# An antibody Fv against a multi-ubiquitin domain-containing protein

The binder covered a patch of strands and loops, mixing charged, polar and hydrophobic side chains, on a multi-ubiquitin domain-containing protein from Actinomycetes. All structures and binding outcomes described here were computed predictions, not measurements.

Target sequence: MEAELARRPSGIPVTVNGQRVDLPDREVTGLEIKKAAVQQGVAIEVGFQLSVREGQRYRVIGDGDPIRVHPKQEFIAVAPDDNS

Starting design: VH: QVQLVESGGGVVRPGRSLRLSCAASGFTFSSYDMNWVRQAPGKGLEWVAYISYDGYSKYYRDSVKGRFTISRDDSKNTLYLQMNSLRTEDTAVYYCARGHIVKIDKYVSTAGMDVWGLGTTVTVSS VL: DIVMTQSPLSLSVTPGEPASISCRSSQSLLLFGIVYILDWYLQKPGHSPQLLIYLASNRFSGVPDRFSGSGSGTEYTLKISRVEAEDVGVYYCMQSVGDPFTFGQGTKLEIK

The two are predicted to dock like this:
């Protein structure tokens, strides 16, 4: 039996709804963040509205919007307004 | 008590630089997100730049990206706007504005700008 | 960019009468499914802007209760129940849910 060094997940650790999500790149889109969160067990849907905390403001990120991510960055994903 | 005072405006030719300062007093400057907003003569308000309270996040309107740099020095309670490669369309009164801290759900957040300075005038003309 | 469109761009009001200013955004200003990140500012002649309304409907401290804000989604309204001479100036709506922050064009309020 070979002992293998476990390769740590590559990526940038952020939070989505308070749960850790490892992102694959520093430059990602809003949709990529939501897909990674779903894949890693966060209870959201890819159609949810994503926002990021920047200082004390929250900025809404569209699915195609690029964002540069940083470790420990905080994202919130919630169901969108159903009037759309 | 709570006060923002801008300085550093002036008359310059296109291509030159100016550095604006905004001196804050009467509040804990290091707790607030900050903004620069400008107003060309006879025109409306135009947001220019934003800096988070910890200095980590900075945003600019597209027309000034690469030319303007927002910064803060919390030890001096001062917000800055370095304006390089000035153009005639940068002519305006420049306001320093403090982010309005509110609570949204369980989150302490910033929404809007609750304290504004008196402004400093920048004129860029040949 | 989120485009903010104000209507009307100017109005002239008899003192004591109501005024209504609309602001339309090119997309929803909703955050967290519960609030709209929409502000109203007044710039009196020769003065800096001052905050009137935040989160679409909350009056800022010291703002008279004749001012009220309402709206949701992409349509917002500022109402003044009884206009006074001190209300003269230019009113702006602004969103800060997106990047960049954007203002409406302004609505100039004058007294007849």
């Amino acid at each position: 039996m070979e002992a293998e060094l476990a390769r740590r997940p590559s990526g940038i650790p952020v939070t989505v709804n308070g749960q850790r999500v490892d992102l694959p790149d520093r430059e990602v889109t809003g949709l990529e963040i939501k897909k990674a969160a779903v894949q890693q067990g966060v209870a959201i849907e890819v159609g949810f509205q994503l926002s990021v905390r920047e200082g004390q403001r929250y900025r809404v990120i569209g699915d195609g919007d690029p964002i540069r991510v940083h470790p420990k960055q905080e994202f919130i994903a919630v169901a969108p307004d159903d009037n759309s | 008590q709570v006060q923002l005072v801008e300085s550093g405006g002036g008359v310059v030719r296109p291509g030159r630089s100016l550095r604006l300062s905004c001196a804050a007093s009467g509040f804990t400057f290091s707790s607030y997100d900050m903004n620069w907003v400008r107003q060309a003569p006879g025109k409306g308000l135009e947001w220019v730049a934003y800096i988070s309270y910890d200095g980590y996040s900075k945003y600019y309107r597209d027309s000034v990206k690469g030319r303007f740099t927002i910064s803060r020095d919390d030890s001096k309670n001062t917000l800055y706007l370095q304006m390089n490669s000035l153009r005639t369309e940068d002519t305006a009164v420049y306001y320093c504005a403090r982010g309005h801290i509110v609570k949204i759900d369980k989150y302490v957040s910033t929404a809007g700008m609750d304290v504004w300075g008196l402004g400093t005038t920048v004129t860029v003309s040949s | 960019d989120i485009v903010m469109t104000q209507s009307p761009l100017s109005l002239s009001v008899t003192p004591g009468e109501p005024a209504s200013i609309s602001c339309r955004s090119s997309q929803s200003l909703l955050l967290f499914g519960i609030v709209y990140i929409l502000d109203w500012y007044l710039q009196k002649p020769g003065h800096s802007p001052q905050l009137l309304i935040y989160l679409a409907s909350n009056r800022f401290s010291g703002v008279p209760d004749r001012f009220s804000g309402s709206g949701s989604g992409t349509e917002y309204t500022l109402k003044i129940s009884r206009v006074e001479a001190e209300d003269v100036g230019v009113y702006y709506c602004m969103q800060s849910v997106g990047d960049p922050f954007t203002f409406g064009q302004g609505t100039k309020l004058e007294i007849k």

The patch centred on a target hairpin running from Gln49 to Val60, with Gly55 and Gln56 at its turn and Ile76 and Asp81 alongside. Binder residues carry H: or L: for the heavy or light chain, and target residues have no prefix. Numbering is sequential along each chain.

## 1. H:Y32W, H:Y107D and L:L31F

These three mutations greatly reduced predicted binding relative to the starting design, the first parent. In that parent, H:Tyr107 of CDR-H3 lay against Tyr58 and Ile76, L:Leu31 of CDR-L1 also met Tyr58, and H:Tyr32 grazed Gln56.

The variant could not be placed reliably, so its contacts were unknown. An aspartate would be costly to bury on this hydrophobic surface, although either enlarged aromatic side chain might also have interfered. The parent was kept.

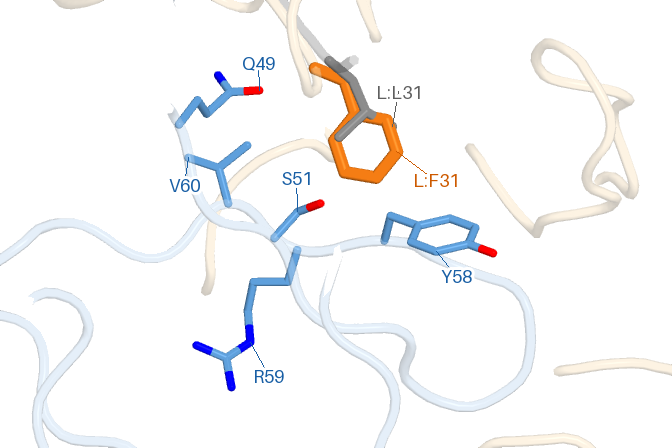
L:L31F is overlaid on the parent's pose near Gln49, Tyr58 and Val60, with the old side chain gray, the new one orange and target residues blue. Dashes in these pictures mark polar contacts in a single prediction; the discussion ignores those that don't recur across predictions.

## 2. H:Y50W, H:T110A, L:I37L and L:F101Q

Predicted binding was improved, and all four mutations were carried forward. In CDR-H2, H:Tyr50 had hydrogen-bonded to the Glu54 backbone and rested on Arg57. Tryptophan gave up the bond but lay against both residues, plausibly because its broad ring suited their aliphatic stems.

H:Ala110 kept the main-chain bond to Gln56 while losing contact with Arg57. L:Gln101 still met Arg57, and L:Leu37 brushed Tyr58. Elsewhere, H:Tyr59 gained a hydrogen bond to Arg59 and H:Asp33 reached Gly55, while L:Val97 lost its bond to Arg57. No single mutation could be credited.

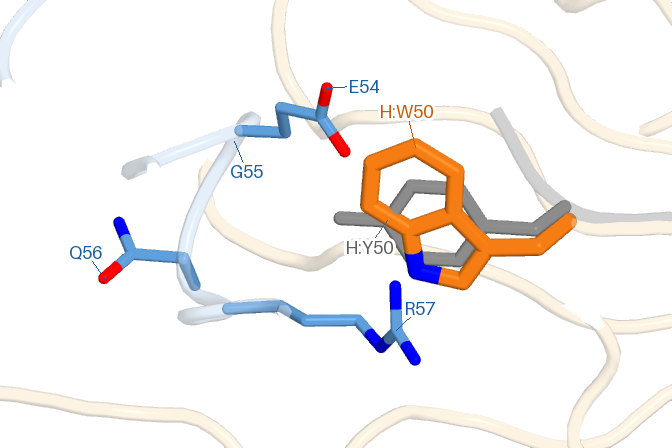
H:Y50W is shown beside target residues Glu54 to Arg57.

## 3. H:Y59I and L:S96R

The predicted effect was strongly negative, and the parent stood. H:Tyr59 in CDR-H2 had contacted and hydrogen-bonded to both Glu54 and Arg59, while the backbone of L:Ser96 in CDR-L3 bonded to Arg57. No dependable pose emerged for the variant. Isoleucine lacks the tyrosine's hydroxyl, and an arginine near Arg57 risks repulsion, so either could have been responsible.

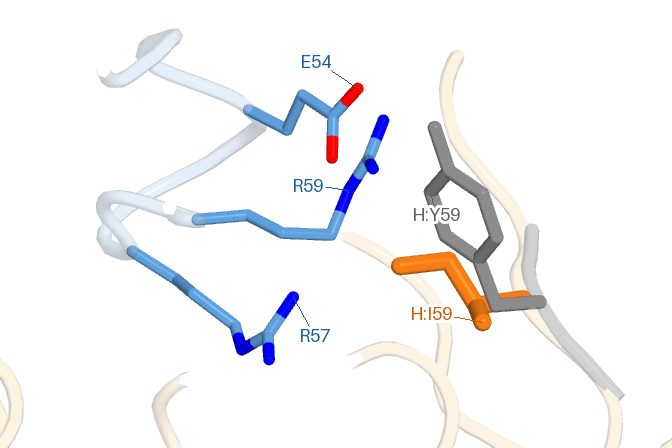
H:Y59I is overlaid on the parent's pose beside Glu54, Arg57 and Arg59.

## 4. H:S31D, H:Y56D, H:Y107R and H:S109Q

Predicted binding was essentially unchanged, and the mutations were not retained. H:Arg107 covered Tyr58 and Ile76 as tyrosine had, suggesting that a long side chain with a flat end could stand in for the ring. H:Gln109 exchanged packing on Tyr58 for a bond to its backbone and contact with Arg57, which H:Trp50 no longer met. The H:Asp31 backbone bonded to Gln56, and neither residue at H:56 engaged the target steadily. Gains and losses may have cancelled.

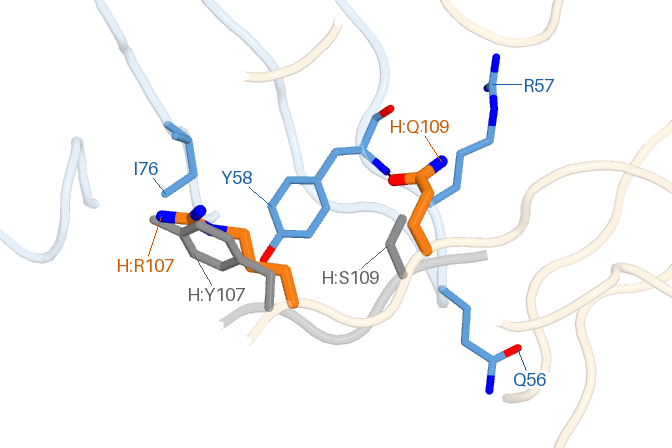
H:Y107R and H:S109Q appear with Gln56, Arg57, Tyr58 and Ile76.

## 5. H:S109Q and H:A110R

This CDR-H3 pair was expected to reduce affinity and was set aside. H:Gln109 made the same contacts as in round 4. H:Arg110 preserved the main-chain bond to Gln56 but brought its positive charge against Arg57, and L:Gln101 lost contact with that residue. Repulsion between the arginines was a likely cause, though it was not tested alone.

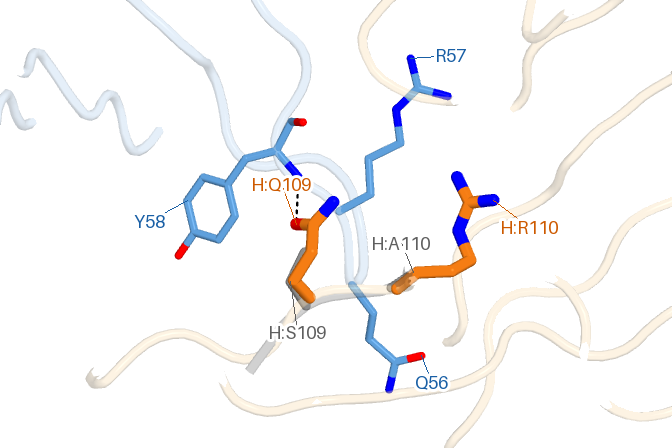
H:A110R and H:S109Q are drawn beside Gln56, Arg57 and Tyr58.

## 6. H:S57N and L:G98Q

The predicted effect was positive, making this variant the parent. H:Asn57 in CDR-H2 settled against Glu54, which serine had only skimmed. In CDR-L3, L:Gln98 lost the glycine's backbone bond to Arg57 and lightly touched Val60. L:Ser96 and L:Gln101 also let go of Arg57, but L:Asp99 formed a salt bridge with it. The benefit may therefore have been partly indirect: replacing a flexible glycine can reshape a loop and present a neighbour's charge.

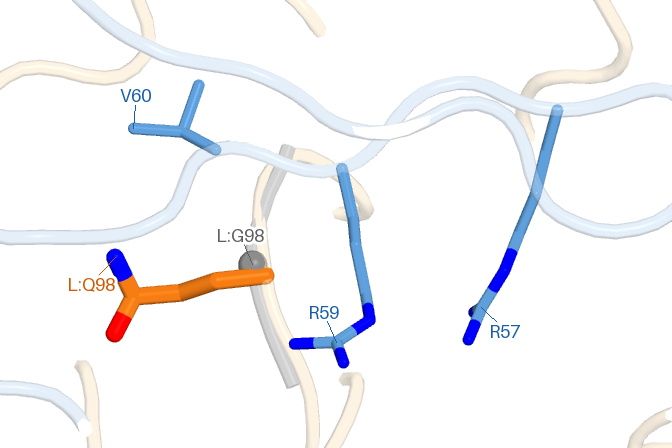
L:G98Q is shown near Arg57, Arg59 and Val60.

## 7. H:D33S and L:L31N

Predicted binding fell sharply, leaving the parent in place. H:Asp33 in CDR-H1 had nestled against the turn and bonded to the Gln56 backbone, while L:Leu31 leaned on Tyr58. The variant's placement was too uncertain to assign contacts. Serine may have been too short for the bond, and asparagine too polar for the aromatic surface.

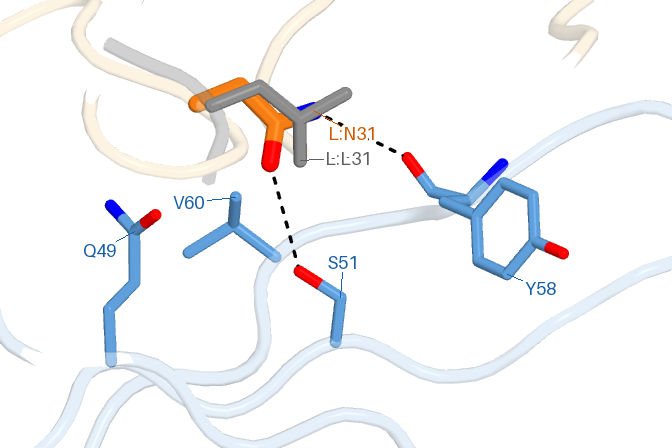
L:L31N appears with Gln49, Ser51, Tyr58 and Val60.

## 8. H:G99D, H:A110T and L:F60A

Together these mutations were expected to enhance affinity, and all entered the parent. The restored H:Thr110 lay against Gln56 and Arg57, without alanine's main-chain bond to Gln56. Neither H:99 in CDR-H3 nor L:60 in CDR-L2 held a steady target contact before or after, although H:Ile101 newly reached Gln56. The contacts did not clearly explain the gain.

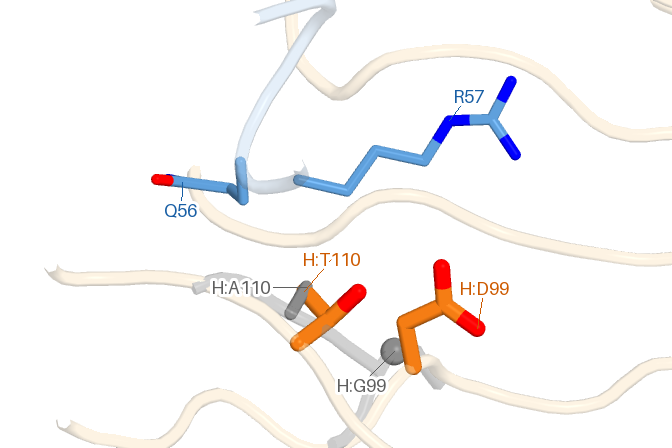
H:A110T and H:G99D are shown with Gln56 and Arg57.

## 9. H:D33E, H:W50Y, H:Y107F and L:Y36N

A large reduction in predicted binding followed, and the variant was dropped. H:Glu33 reproduced the aspartate's contacts, but H:Tyr50 no longer covered Glu54, and H:Phe107 left Ile76 and only grazed Tyr58. In CDR-L1, the shorter L:Asn36 lost the tyrosine's hydrogen bond to Asp81. Two CDR-H3 bonds also disappeared, from the H:Val108 backbone to Arg53 and from H:Ser109 to the Tyr58 backbone. Several modest chemical changes apparently added up.

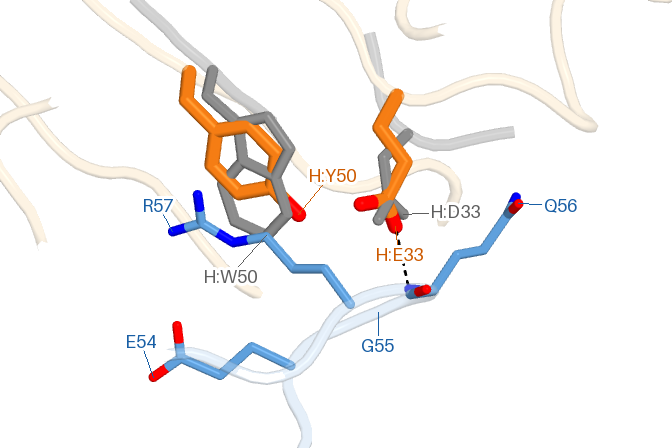
H:D33E and H:W50Y are drawn beside target residues Glu54 to Arg57.

## 10. H:Y53E, H:Y56D, H:Y107F and L:D99N

The predicted effect was negative, so the parent remained. There, H:Tyr56 of CDR-H2 had come to rest against His70 and hydrogen-bond to it; aspartate did neither. Neutral L:Asn99 replaced salt bridges to Arg57 and Arg59 with a hydrogen bond to Arg57. These losses seemed the likeliest causes, since H:Glu53 still covered the turn and H:Phe107 this time met both Tyr58 and Ile76.

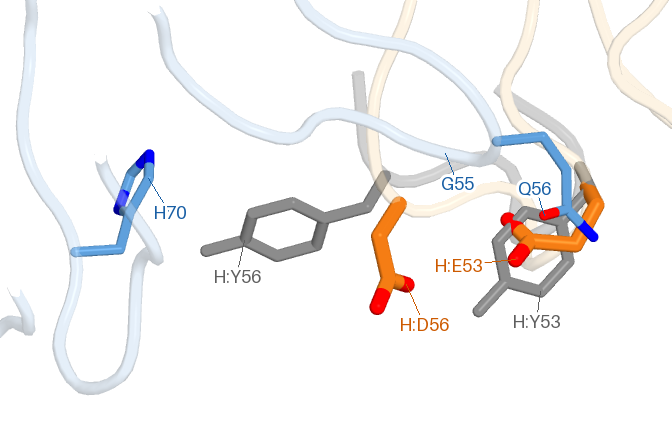
H:Y53E and H:Y56D appear with Gly55, Gln56 and His70.

## 11. H:Y56S, H:T110H and L:V97D

Predicted binding was greatly reduced, and nothing was carried forward. H:Ser56 lost His70, and H:His110 kept Arg57 but not Gln56. L:Val97 had packed against Val60 and paired with its main chain, whereas aspartate, a poor match for a nonpolar side chain, made only glancing contact. The CDR-H3 bonds to Arg53 and Tyr58 broke. Arg57 switched its salt bridge from L:Asp99 to H:Asp99, which evidently did not compensate.

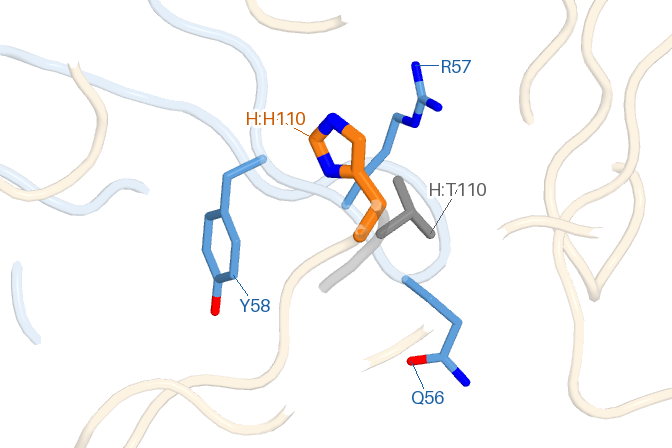
H:T110H is shown beside Gln56, Arg57 and Tyr58.

## 12. H:W50H, H:Y56R and L:Q101R

This combination was expected to reduce affinity and was discarded. The smaller H:His50 ring met Arg57 but not Glu54, H:Arg56 failed to hold His70, and L:Arg101 put a like charge near Arg57. H:Tyr59 also lost its bonds to Glu54 and Arg59. Added positive charge and a looser CDR-H2 fit probably outweighed the main-chain bond regained between H:Thr110 and Gln56.

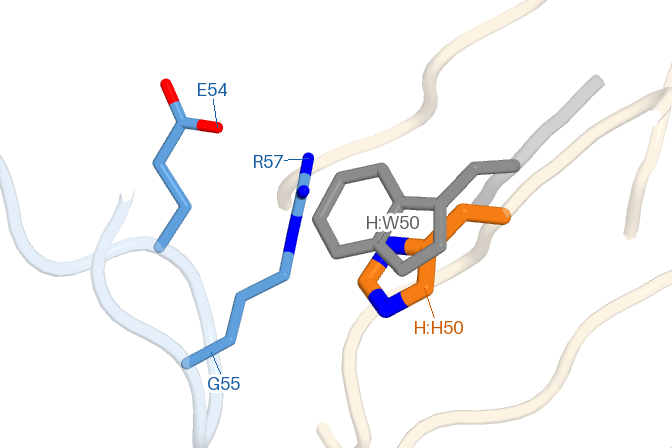
H:W50H is drawn with Glu54, Gly55 and Arg57.

## 13. H:Y56L and H:T110Y

The pair had a strongly negative predicted effect, and the parent was retained. Leucine preserved neither the bond nor the packing with His70. H:Tyr110, like histidine before it, touched Arg57 but left Gln56, and the CDR-H3 bonds to Arg53 and Tyr58 again vanished, as did that from H:Tyr59 to Arg59. A ring at H:110 may have displaced the loop, although both variants also lacked H:Tyr56.

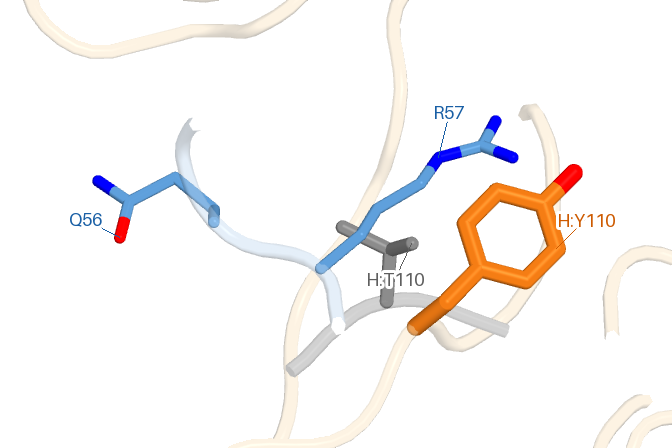
H:T110Y appears next to Gln56 and Arg57.

## 14. L:F32Q and L:G33Y

These CDR-L1 mutations greatly reduced predicted binding and were not kept. L:Gln32 retained the backbone bond to Gln49 and contact with Ile76, added a bond to Ser51 and reached Val78, but lost Tyr58. L:Tyr33 spread over Gln49 and the stretch from Val78 to Asp81, where glycine had made little contact. Meanwhile, CDR-H3 lost its bonds to Arg53 and Tyr58. Extra contact at the edge apparently could not repay disruption at the centre.

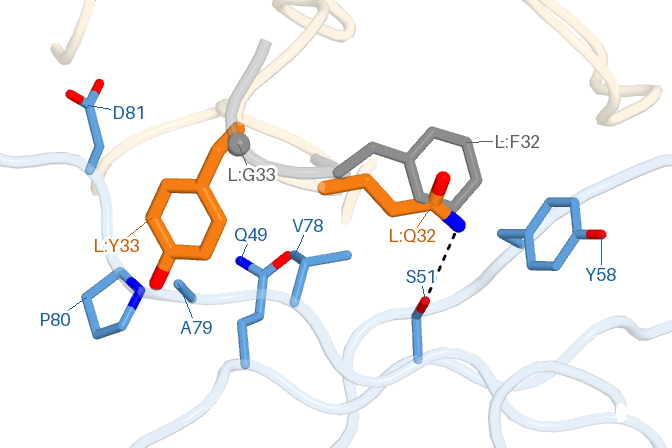
L:F32Q and L:G33Y are shown with Gln49, Ser51, Tyr58 and Val78 to Asp81.

## 15. H:D33L, H:Y53H, H:V108Y and L:V97L

Affinity was expected to drop steeply, so the parent stayed. H:Leu33 bonded to Gln56 through its own backbone, but had no side-chain group to replace the aspartate's bond. Both it and H:His53 lost contact with Gly55. H:Tyr108 lost the backbone bond to Arg53, and L:Leu97 touched Val60 without main-chain pairing. Valine favors extended backbones, which may explain why these larger replacements accompanied the loss of backbone bonds.

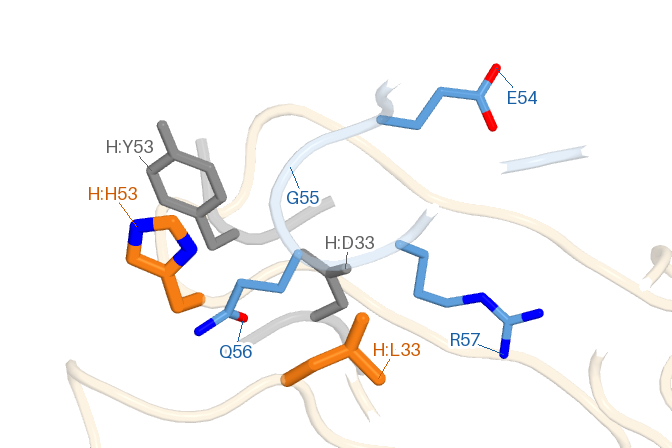
H:D33L and H:Y53H appear beside target residues Glu54 to Arg57.

## 16. H:S31D, H:D105S, L:L37S and L:D99Q

Predicted binding was reduced, and the set was rejected. L:Gln99 rested on Arg59 but could form neither of the aspartate's salt bridges. H:Asp31 kept the backbone bond to Gln56, H:105 remained without steady contact, and L:Ser37 lost a faint touch on Tyr58. H:Ser109 also released the Tyr58 backbone. Taken with round 10, this suggested that the charge at L:99 mattered.

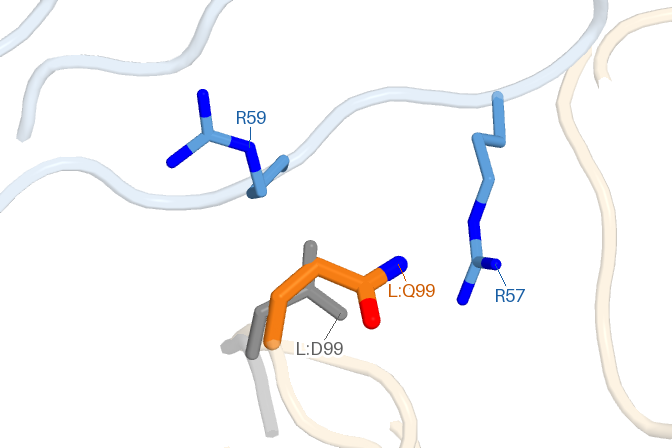
L:D99Q is drawn with Arg57 and Arg59.

## 17. H:W50D, H:Y107V and H:S109H

The predicted effect was strongly negative, and the parent was kept. H:Asp50 lost Glu54 and scarcely reached Arg57, suggesting that an opposite charge was no substitute for a broad ring. H:Val107 held Tyr58 but not Ile76. H:His109 kept the bond to the Tyr58 backbone and added packing, while the bonds from H:Tyr59 to Arg59 and H:Val108 to Arg53 disappeared.

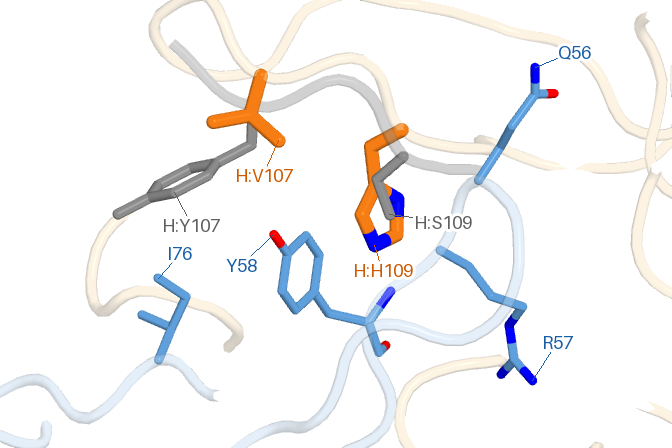
H:S109H and H:Y107V are shown with Gln56, Arg57, Tyr58 and Ile76.

## The resulting design and the target's preferences

The best design was the parent established in round 8, with predicted binding greatly improved over the start and a confidently modelled interface. It carried H:Y50W, H:S57N, H:G99D, L:I37L, L:F60A, L:G98Q and L:F101Q; H:110 had returned to threonine.

Final design: VH: QVQLVESGGGVVRPGRSLRLSCAASGFTFSSYDMNWVRQAPGKGLEWVAWISYDGYNKYYRDSVKGRFTISRDDSKNTLYLQMNSLRTEDTAVYYCARDHIVKIDKYVSTAGMDVWGLGTTVTVSS VL: DIVMTQSPLSLSVTPGEPASISCRSSQSLLLFGIVYLLDWYLQKPGHSPQLLIYLASNRASGVPDRFSGSGSGTEYTLKISRVEAEDVGVYYCMQSVQDPQTFGQGTKLEIK

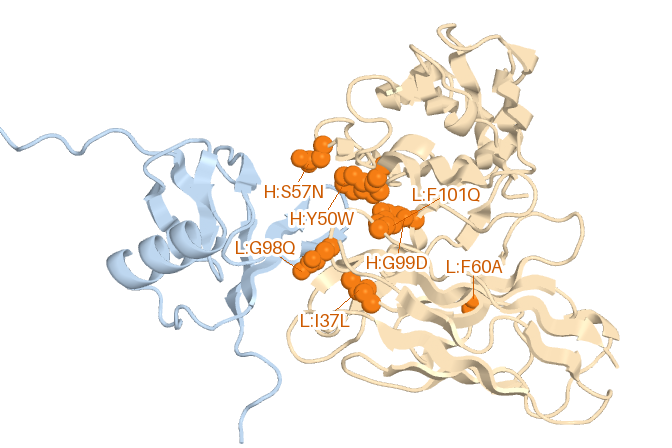
The final complex is shown with the target pale blue, the binder pale orange and side chains that differ from the start as orange spheres.

Because mutations always came in groups, preferences at single positions remain inferences. Around the hairpin turn, the predictions favored a broad aromatic at H:50 across Glu54 and Arg57, a carboxylate at H:33 for the Gln56 backbone, and H:Tyr53 over Gly55 and Gln56. They also favored hydrogen-bonding tyrosines at H:56 for His70 and at H:59 for Glu54 and Arg59, with a negative charge at L:99 facing Arg57 and Arg59.

On the Tyr58 and Ile76 surface, they favored hydrophobic L:Leu31 and L:Phe32 and a large side chain at H:107, with L:Tyr36 bonding to nearby Asp81. Compact residues from H:108 to H:110 and valine at L:97 went with intact bonds along the strands. The changes to avoid, by these predictions, were positive charge beside Arg57, bulk at H:110, loss of the L:99 charge, and new peripheral contacts made at the expense of the hairpin.